Mutational analysis of a minibinder against a sigma-70 region 4 protein

The binder covers a surface of helices and connecting loops on an RNA polymerase sigma-70 region 4 domain-containing protein from Coriobacteriaceae. The sequence used may represent a single domain of that protein. All structures and all changes in binding described here are computational predictions, with no measurement to confirm them.

Target sequence: MTAEEYFEIARDTVRRIERHPYMVQAMLSRETCKAQSYDSIGHGSGSTDARTLTDSRMDMEERFRRERADMLSVVEDARAVCRGVRAANPHHSLWGDALELYYIEDMTIDTLACALYISRSQAYIELQRALEWVDSVGIARAKDGMGQAALF

Starting 94-residue minibinder: EEEEEEEETEEEKERRAKARRVFFRLLERVLESLRSERDDEGVGRVSKSDEEEAVEIAKQFIPDPAKAEAYARAVMRAIAAAFRRRRRRRRRRQ

The two are predicted to dock like this:
């Protein structure tokens, strides 16, 4: 997996996290509507139907909680790589910042350039150089700061 | 690579770099504040005190005070607008 592919996955995950609460609310509301329609005709008495629907909803809520935790883990892993890039590259002080603002904070290239006080062209260069460095040491070593031994 | 004149330039370069790092730490704090407030109650705006702090820090690495002020306010407005667009995009489909 290239560094660019890794960070694009992280950015997609950030976007999904932002949408996730609304998707969960919509799905739980639909399950509530289903539970109400089961009340009209049940195979067994209402107690069995009520218990079954409660278990199904609880299973869905547990799945969504785990799903959200998994997504947060992906984003935090990418944030750790940004910290490692900063730690390993004190003479390239914009690399970690560029990766974090662009991929984790989901900024456009124009907003990134503004935030770093550099041109749009330079912002693109800083991103590419940071990604190239991560590719050169590998994502795992970058995250652990292992690239610190690879000085100028 | 004679560094005597560049030594003075290097000193100014380091001072500006320190100021830019301080500005970035403020930017990170502002971004975190916007994230923590956006879903329930926030309007997606940078506080007046944070904006003024950004202006004062920018003056430390941008020599023209008017340019420093314009830059700092532009950055703060741009990140707030980006957050508002992301919030609108998230809710548009749902």
């Amino acid at each position: 997996m290239t560094a660019e592919e890794y960070f694009e996955i992280a950015r997609d995950t950030v976007r999904r996290i932002e949408r996730h609460p609304y998707m969960v609310q919509a799905m739980l509301s639909r399950e509530t509507c289903k539970a109400q329609s089961y009340d009209s005709i049940g195979h067994g008495s209402g107690s069995t139907d009520a218990r079954t629907l409660t278990d199904s909803r609880m299973d869905m809520e547990e799945r969504f909680r785990r799903e959200r935790a998994d997504m947060l883990s992906v984003v935090e892993d990418a944030r750790a790589v940004c910290r490692g890039v900063r730690a390993a590259n004190p003479h390239h002080s914009l690399w970690g910042d560029a990766l974090e603002l662009y991929y984790i904070e989901d900024m456009t290239i124009d907003t990134l350039a503004c935030a770093l006080y550099i041109s749009r062209s330079q912002a693109y260069i800083e991103l590419q150089r940071a990604l190239e460095w991560v590719d050169s040491v590998g994502i795992a070593r970058a995250k652990d700061g292992m690239g610190q031994a690879a000085l100028f | 690579e004679e560094e005597e004149e560049e030594e003075e330039t290097e000193e100014e370069k380091e001072r500006r770099a320190k100021a830019r790092r301080v500005f970035f730490r403020l930017l990170e704090r502002v971004l975190e504040s916007l994230r923590s407030e956006r879903d329930d109650e926030g309007v997606g705006r940078v506080s007046k005190s944070d904006e003024e702090e950004a202006v004062e820090i920018a003056k430390q690495f941008i020599p023209d005070p008017a340019k420093a002020e314009a830059y700092a306010r532009a950055v703060m407005r741009a990140i707030a607008a980006a957050f508002r667009r992301r919030r609108r995009r998230r809710r548009r489909r749902q």

The starting design meets the target mainly through helices 1 and 3. On helix 1, F24 rests against target D97 and L101, and L31 against target E105. On helix 3, Y71, V75 and I79 cover target Y117, C114, A115 and M107, while arginines farther along pair with target E18 and D106. Each variant is built from, and compared with, the best design up to that point, called the incumbent.

R86->Y makes predicted binding much weaker. In the starting design, binder R86 on helix 3 forms a salt bridge with target E18 and a hydrogen bond to the backbone of target E105. With tyrosine, the model finds no reliable docking arrangement. A neutral, rigid ring probably cannot replace a long cationic side chain at this acidic site. The starting design remains the incumbent.

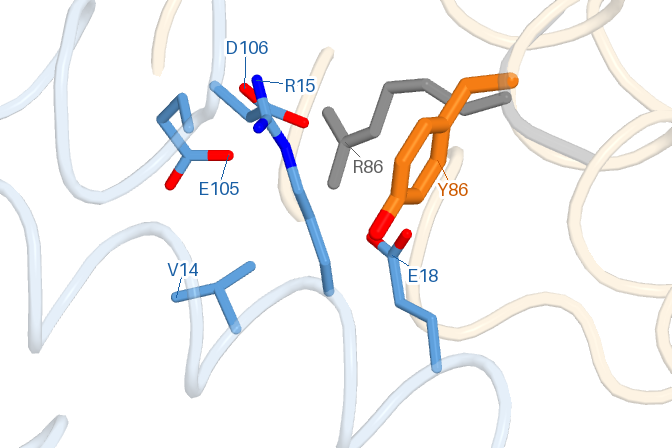
R86->Y, with the variant laid onto the earlier pose, showing the old side chain in gray, the new one in orange and target residues, including E18 and E105, in blue. The close-ups each come from a single predicted structure, whose polar contacts are dashed; the text counts only contacts that most of the models share.

Once A82->H is introduced, the design becomes a tighter binder in the prediction. The alanine on helix 3 has no consistent contact with the target, whereas histidine hydrogen-bonds to the backbone of target E105 and lies against target M107. Binder R21 also gains a salt bridge with target D97. The imidazole appears to suit a site that offers a polar backbone group beside a nonpolar side chain. This variant becomes the incumbent.

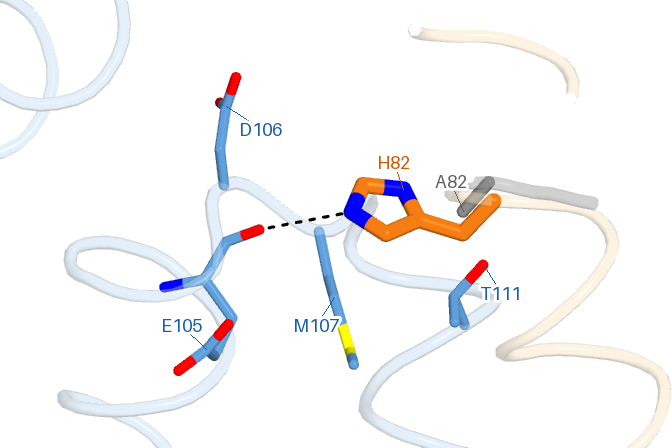
A82->H beside target E105, D106, M107 and T111.

Per the model, F24->N probably impairs recognition of the target severely. The phenylalanine on helix 1 lies across target D97, E100 and L101, but asparagine keeps no lasting hold on them, and the bridge from binder R21 to target D97 is lost too. A short polar amide is probably unable to cover the leucine and the aliphatic portions of its acidic neighbors. F24 is retained.

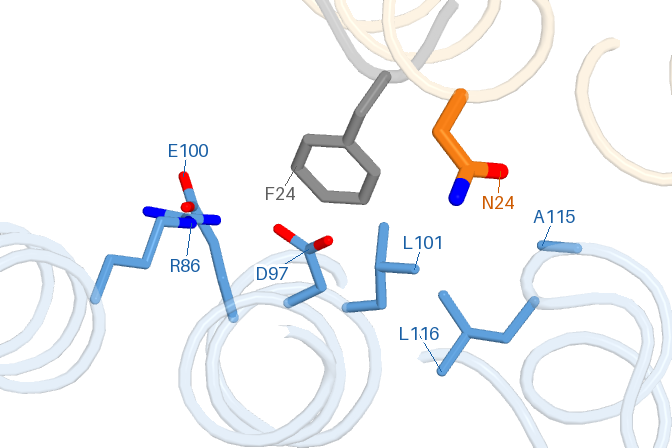
F24->N with target D97, E100 and L101 among the surrounding residues.

F24->Y + Y71->F + R86->L makes computed binding far weaker. The variant cannot be placed dependably on the target. It adds a hydroxyl to the ring that sits on target L101, removes one from binder Y71, which hydrogen-bonds to the backbone of target A115 and touches Y117, and takes away the charge that pairs with target E18. The last change echoes the tyrosine result at binder position 86, but the individual contributions cannot be separated. The incumbent stands.

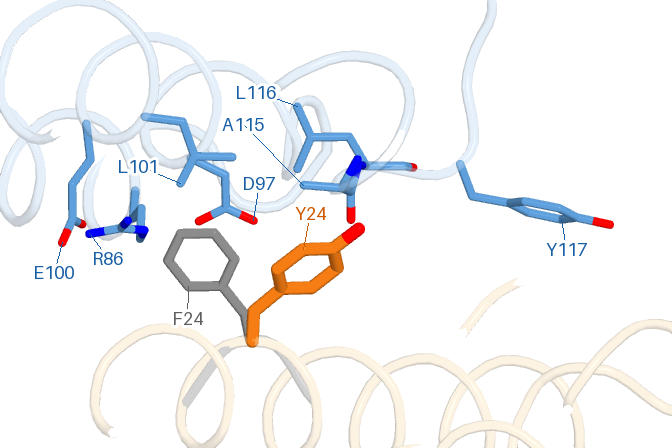
F24->Y, with the variant laid onto the earlier pose, near target D97, E100, L101 and L116.

With A74->L, the design is expected to become a much weaker binder. Binder A74 on helix 3 only grazes target C114, and the leucine variant yields no credible complex. So slight a contact does not explain the loss. The larger side chain may crowd either the interface or the binder's own helices. Alanine stays.

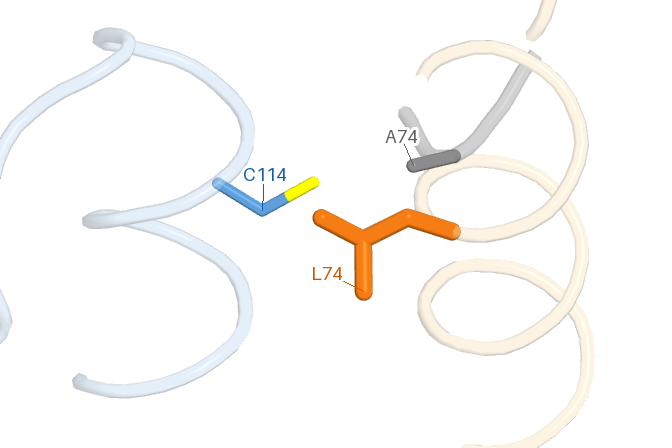
A74->L next to target C114.

According to the model, R21->K + L31->Y + A78->Y probably disrupts recognition to a large degree. In the incumbent, binder R21 pairs with target D97, L31 touches target E105 and M107, and A78 brushes target T111 and C114. No well-defined binding mode survives the mutations. The added aromatic bulk may be hard to accommodate, although no single mutation can be held responsible. None is kept.

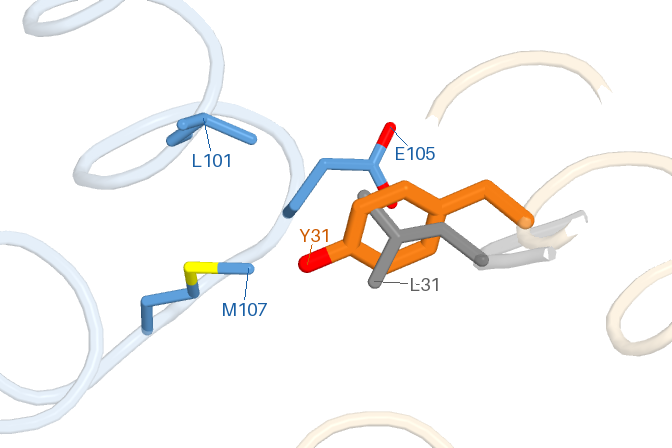
L31->Y near target L101, E105 and M107.

F24->R + L31->A + H82->A greatly weakens predicted binding. This variant, which also fails to dock reliably, puts a charge where binder F24 covers target L101, shortens binder L31 beside target M107, and removes the histidine that bonds to the target backbone. The result agrees with the earlier single mutations at binder positions 24 and 82, without showing which change matters most. The incumbent is unchanged.

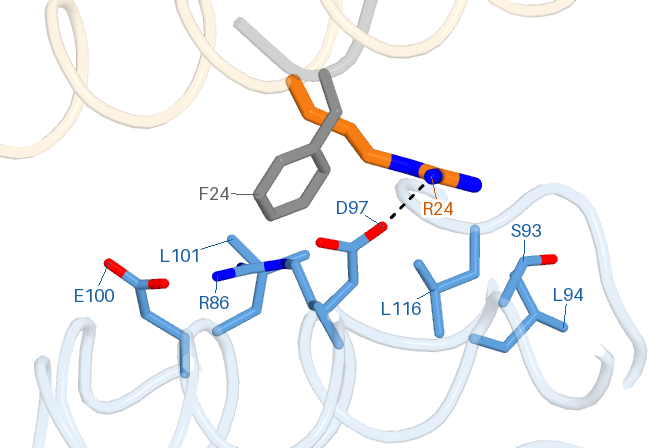
F24->R among target residues including L94, D97, E100 and L101.

Once R21->K is introduced alone, the design becomes a weaker binder in the model. Binder R21 on helix 1 forms a salt bridge with target D97, despite lying near the positive charge of target R86. Lysine makes no persistent contact. Neighboring binder R20 also loses its bridge to D97, while gaining a hydrogen bond to the backbone of target L116. Lysine may thus keep a positive charge in the area without the pairing that offsets it in this pose. The mutation is dropped.

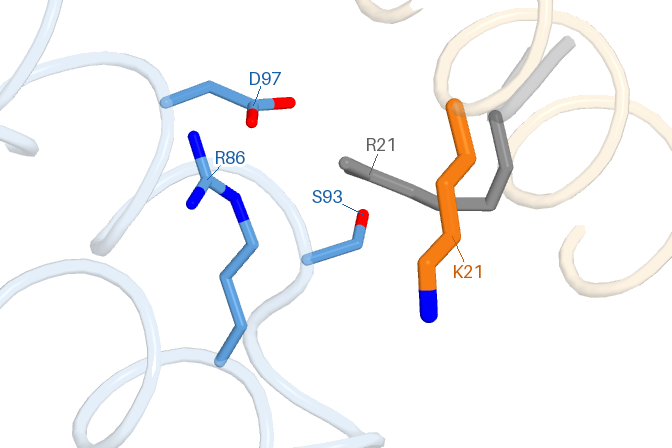
R21->K with target R86, S93 and D97.

Per the model, R21->E + L27->F + E28->D probably enhances recognition of the target substantially. The binder settles into a different position, in which neither E21 nor D28 holds a contact. The bridge from binder position 21 to target D97 is gone, but so are the potential repulsions between binder R21 and target R86 and between binder E28 and target E100. Binder L27 only skimmed target L101 and A115, whereas F27 sits against target M107.

Elsewhere on helix 1, F23 now also meets target M107, and binder R15 and A19 reach target Y117. Binder F24 leaves target D97 and E100, and L31 leaves target E105. Better nonpolar coverage and less charge repulsion could both contribute, and the gain cannot be assigned to one mutation. All three are carried forward in the new incumbent.

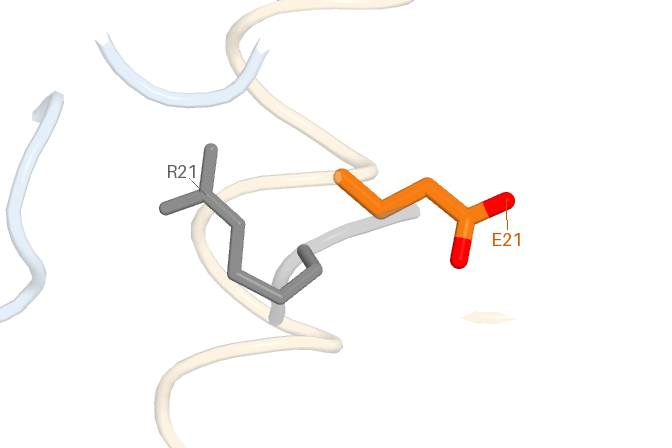
R21->E, with the earlier binder laid onto the variant's pose and no target residue near enough to be drawn.

A19->G + F23->N + L31->R makes modelled binding much weaker. Binder A19 rests on target Y117, F23 spans target M107, T111, C114 and A115, and L31 is by now out of regular contact. The variant has no trustworthy placement. Loss of the phenyl ring is a plausible cause, and glycine may also destabilize helix 1, but the effects are confounded. The incumbent is retained.

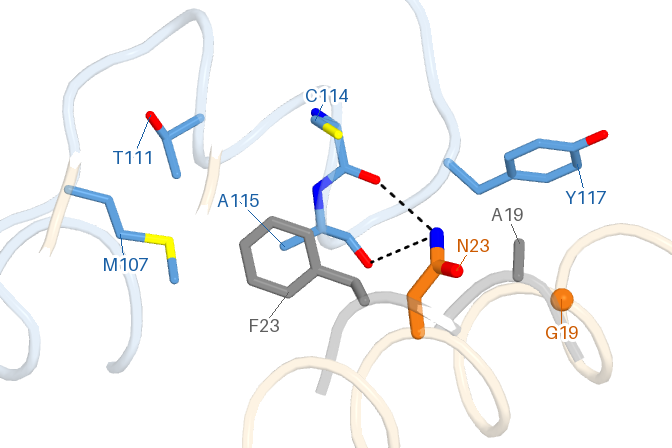
F23->N and A19->G with target M107, T111, C114, A115 and Y117.

With A19->F in place, the design is predicted to be a far weaker binder. Phenylalanine still touches target Y117, as alanine does, but the binder moves. Its R20, F24 and F27 gain contacts with target L94, D97 and A115, respectively, while its R15 leaves target Y117 and its F23 leaves target M107 and T111. The larger ring appears to displace helix 1 from a closer fit that the methyl group allows. A19 is kept.

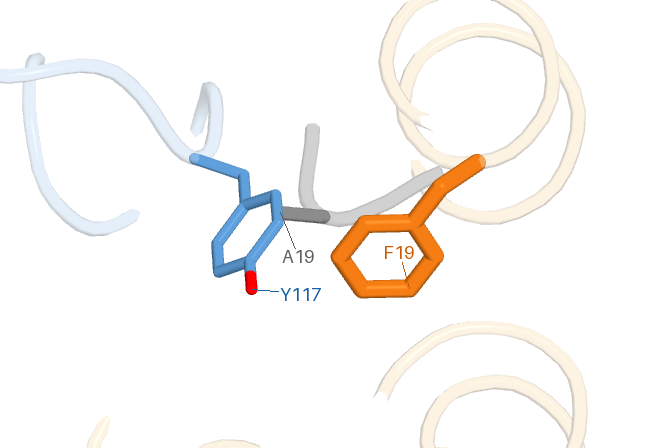
A19->F beside target Y117, with the earlier binder laid onto the variant's pose.

The model indicates that F23->R probably impairs recognition severely. Binder F23 covers the uncharged patch of target M107, T111, C114 and A115, and with arginine no convincing complex forms. The patch likely needs a broad nonpolar face and offers no partner for a buried charge. The mutation is not adopted.

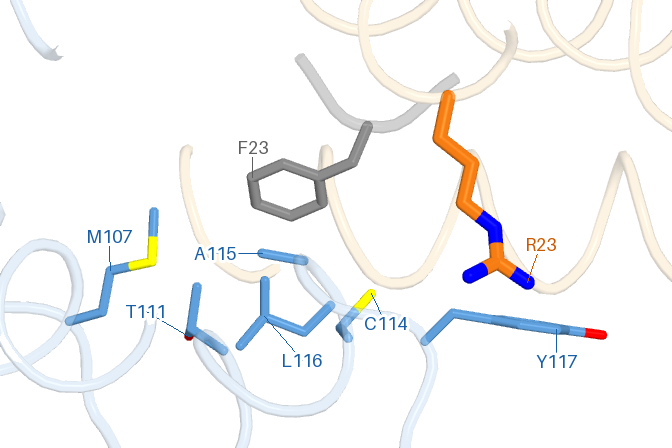
F23->R, with the variant laid onto the earlier pose, near target M107, T111, C114 and A115.

R90->K makes predicted binding essentially no different. Binder R90, near the end of helix 3, leans on target E18, and lysine touches it more lightly. This peripheral contact seems to tolerate either basic side chain. With no clear gain, the incumbent keeps arginine.

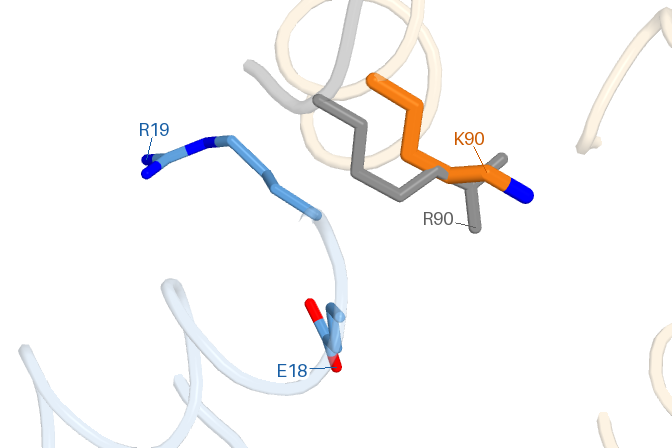
R90->K near target E18 and R19.

Once R16->Y + F27->L + R93->E is introduced, the design becomes a much weaker binder by prediction. Binder position 16 loses its hydrogen bond to the backbone of target Y117, position 27 trades target M107 for a glancing contact with A115, and position 93 loses a marginal contact with target R19. The binder repositions, gaining helix 3 contacts with target A115, E105 and E18, but its R15 and A19 leave target Y117 and its F23 leaves target M107. This partly undoes the arrangement that arrived with F27, which suggests a role for that ring without isolating it. The variant is set aside.

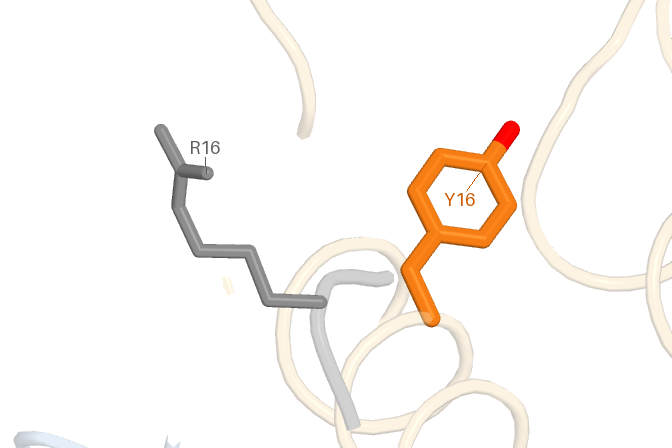
R16->Y, with the earlier binder laid onto the variant's pose and no target residue within drawing range.

Per the model, F23->V probably damages recognition greatly. The contacts of binder F23 with target M107, T111, C114 and A115 give way to an uncertain docking arrangement. Since valine is nonpolar, hydrophobicity alone appears insufficient. The asparagine, arginine and valine variants together point to a need for the size and flat shape of the ring, and F23 remains.

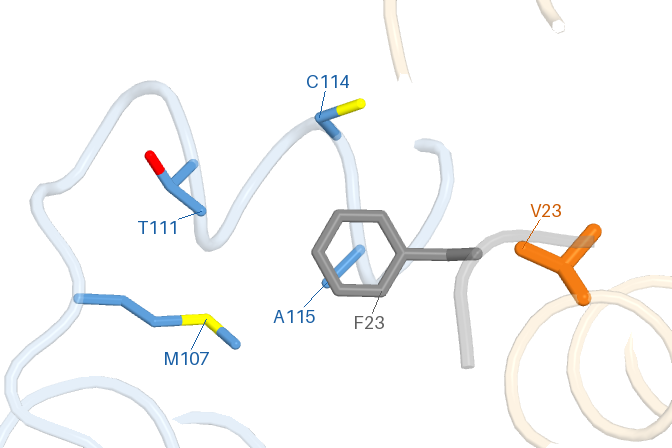
F23->V, with the variant laid onto the earlier pose, facing target M107, T111, C114 and A115.

A78->L leaves computed binding about the same. Binder A78 on helix 3 lightly touches target T111 and C114, and leucine makes fuller contact with C114. The binder shifts, so that its R86 lies against target E18 while its R15 loses target Y117. These gains and losses may roughly cancel, and the incumbent is not replaced.

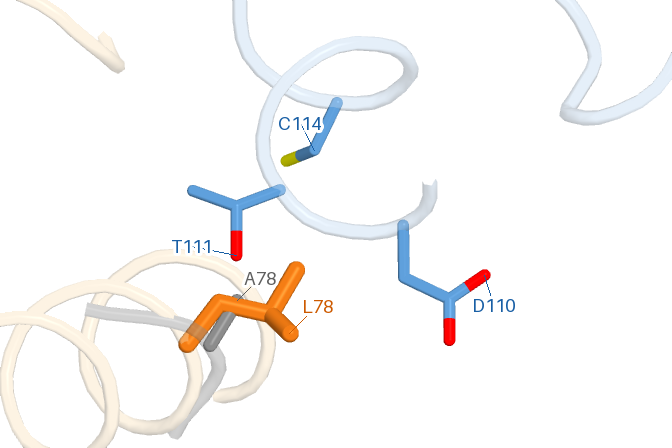
A78->L beside target D110, T111 and C114.

The best design overall carries R21->E + L27->F + E28->D + A82->H. It is predicted to bind far better than the starting design, and its interface is modelled with confidence.

Final sequence: EEEEEEEETEEEKERRAKAREVFFRLFDRVLESLRSERDDEGVGRVSKSDEEEAVEIAKQFIPDPAKAEAYARAVMRAIAAHFRRRRRRRRRRQ

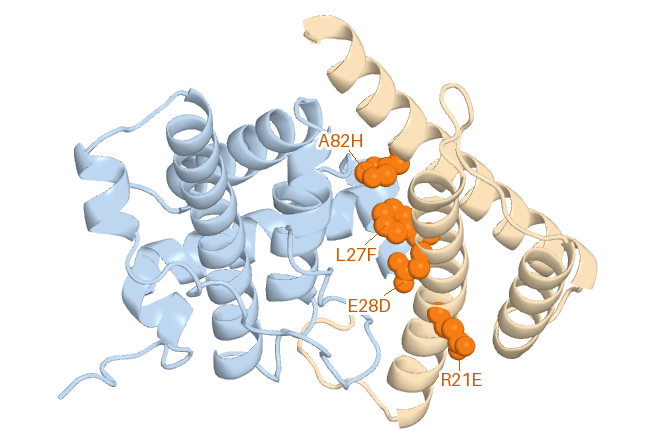
The final complex, with the target in pale blue, the binder in pale orange and the side chains that differ from the start as orange spheres.

The predictions favor a binder that covers the target's nonpolar patch with aromatic rings: F23 over M107, T111, C114 and A115, F24 over L101 and A115, and F27 against M107. Histidine is preferred to alanine at binder position 82, also beside M107. Target Y117 is best approached with a small side chain at binder position 19, accompanied by binder R15, R16, F61 and Y71. At the acidic margins, binder R20 pairs with target D97, R85 and R89 with target D106, and R86 with target E18. Acidic residues at binder positions 21 and 28 belong to the favored combination, although neither contacts the target.

The predictions disfavor small or polar replacements for binder F23 and F24, loss of the arginine at binder position 86, phenylalanine at 19, leucine at 74 and lysine at 21. Leucine at binder position 78 and lysine at 90 are tolerated but bring no expected benefit.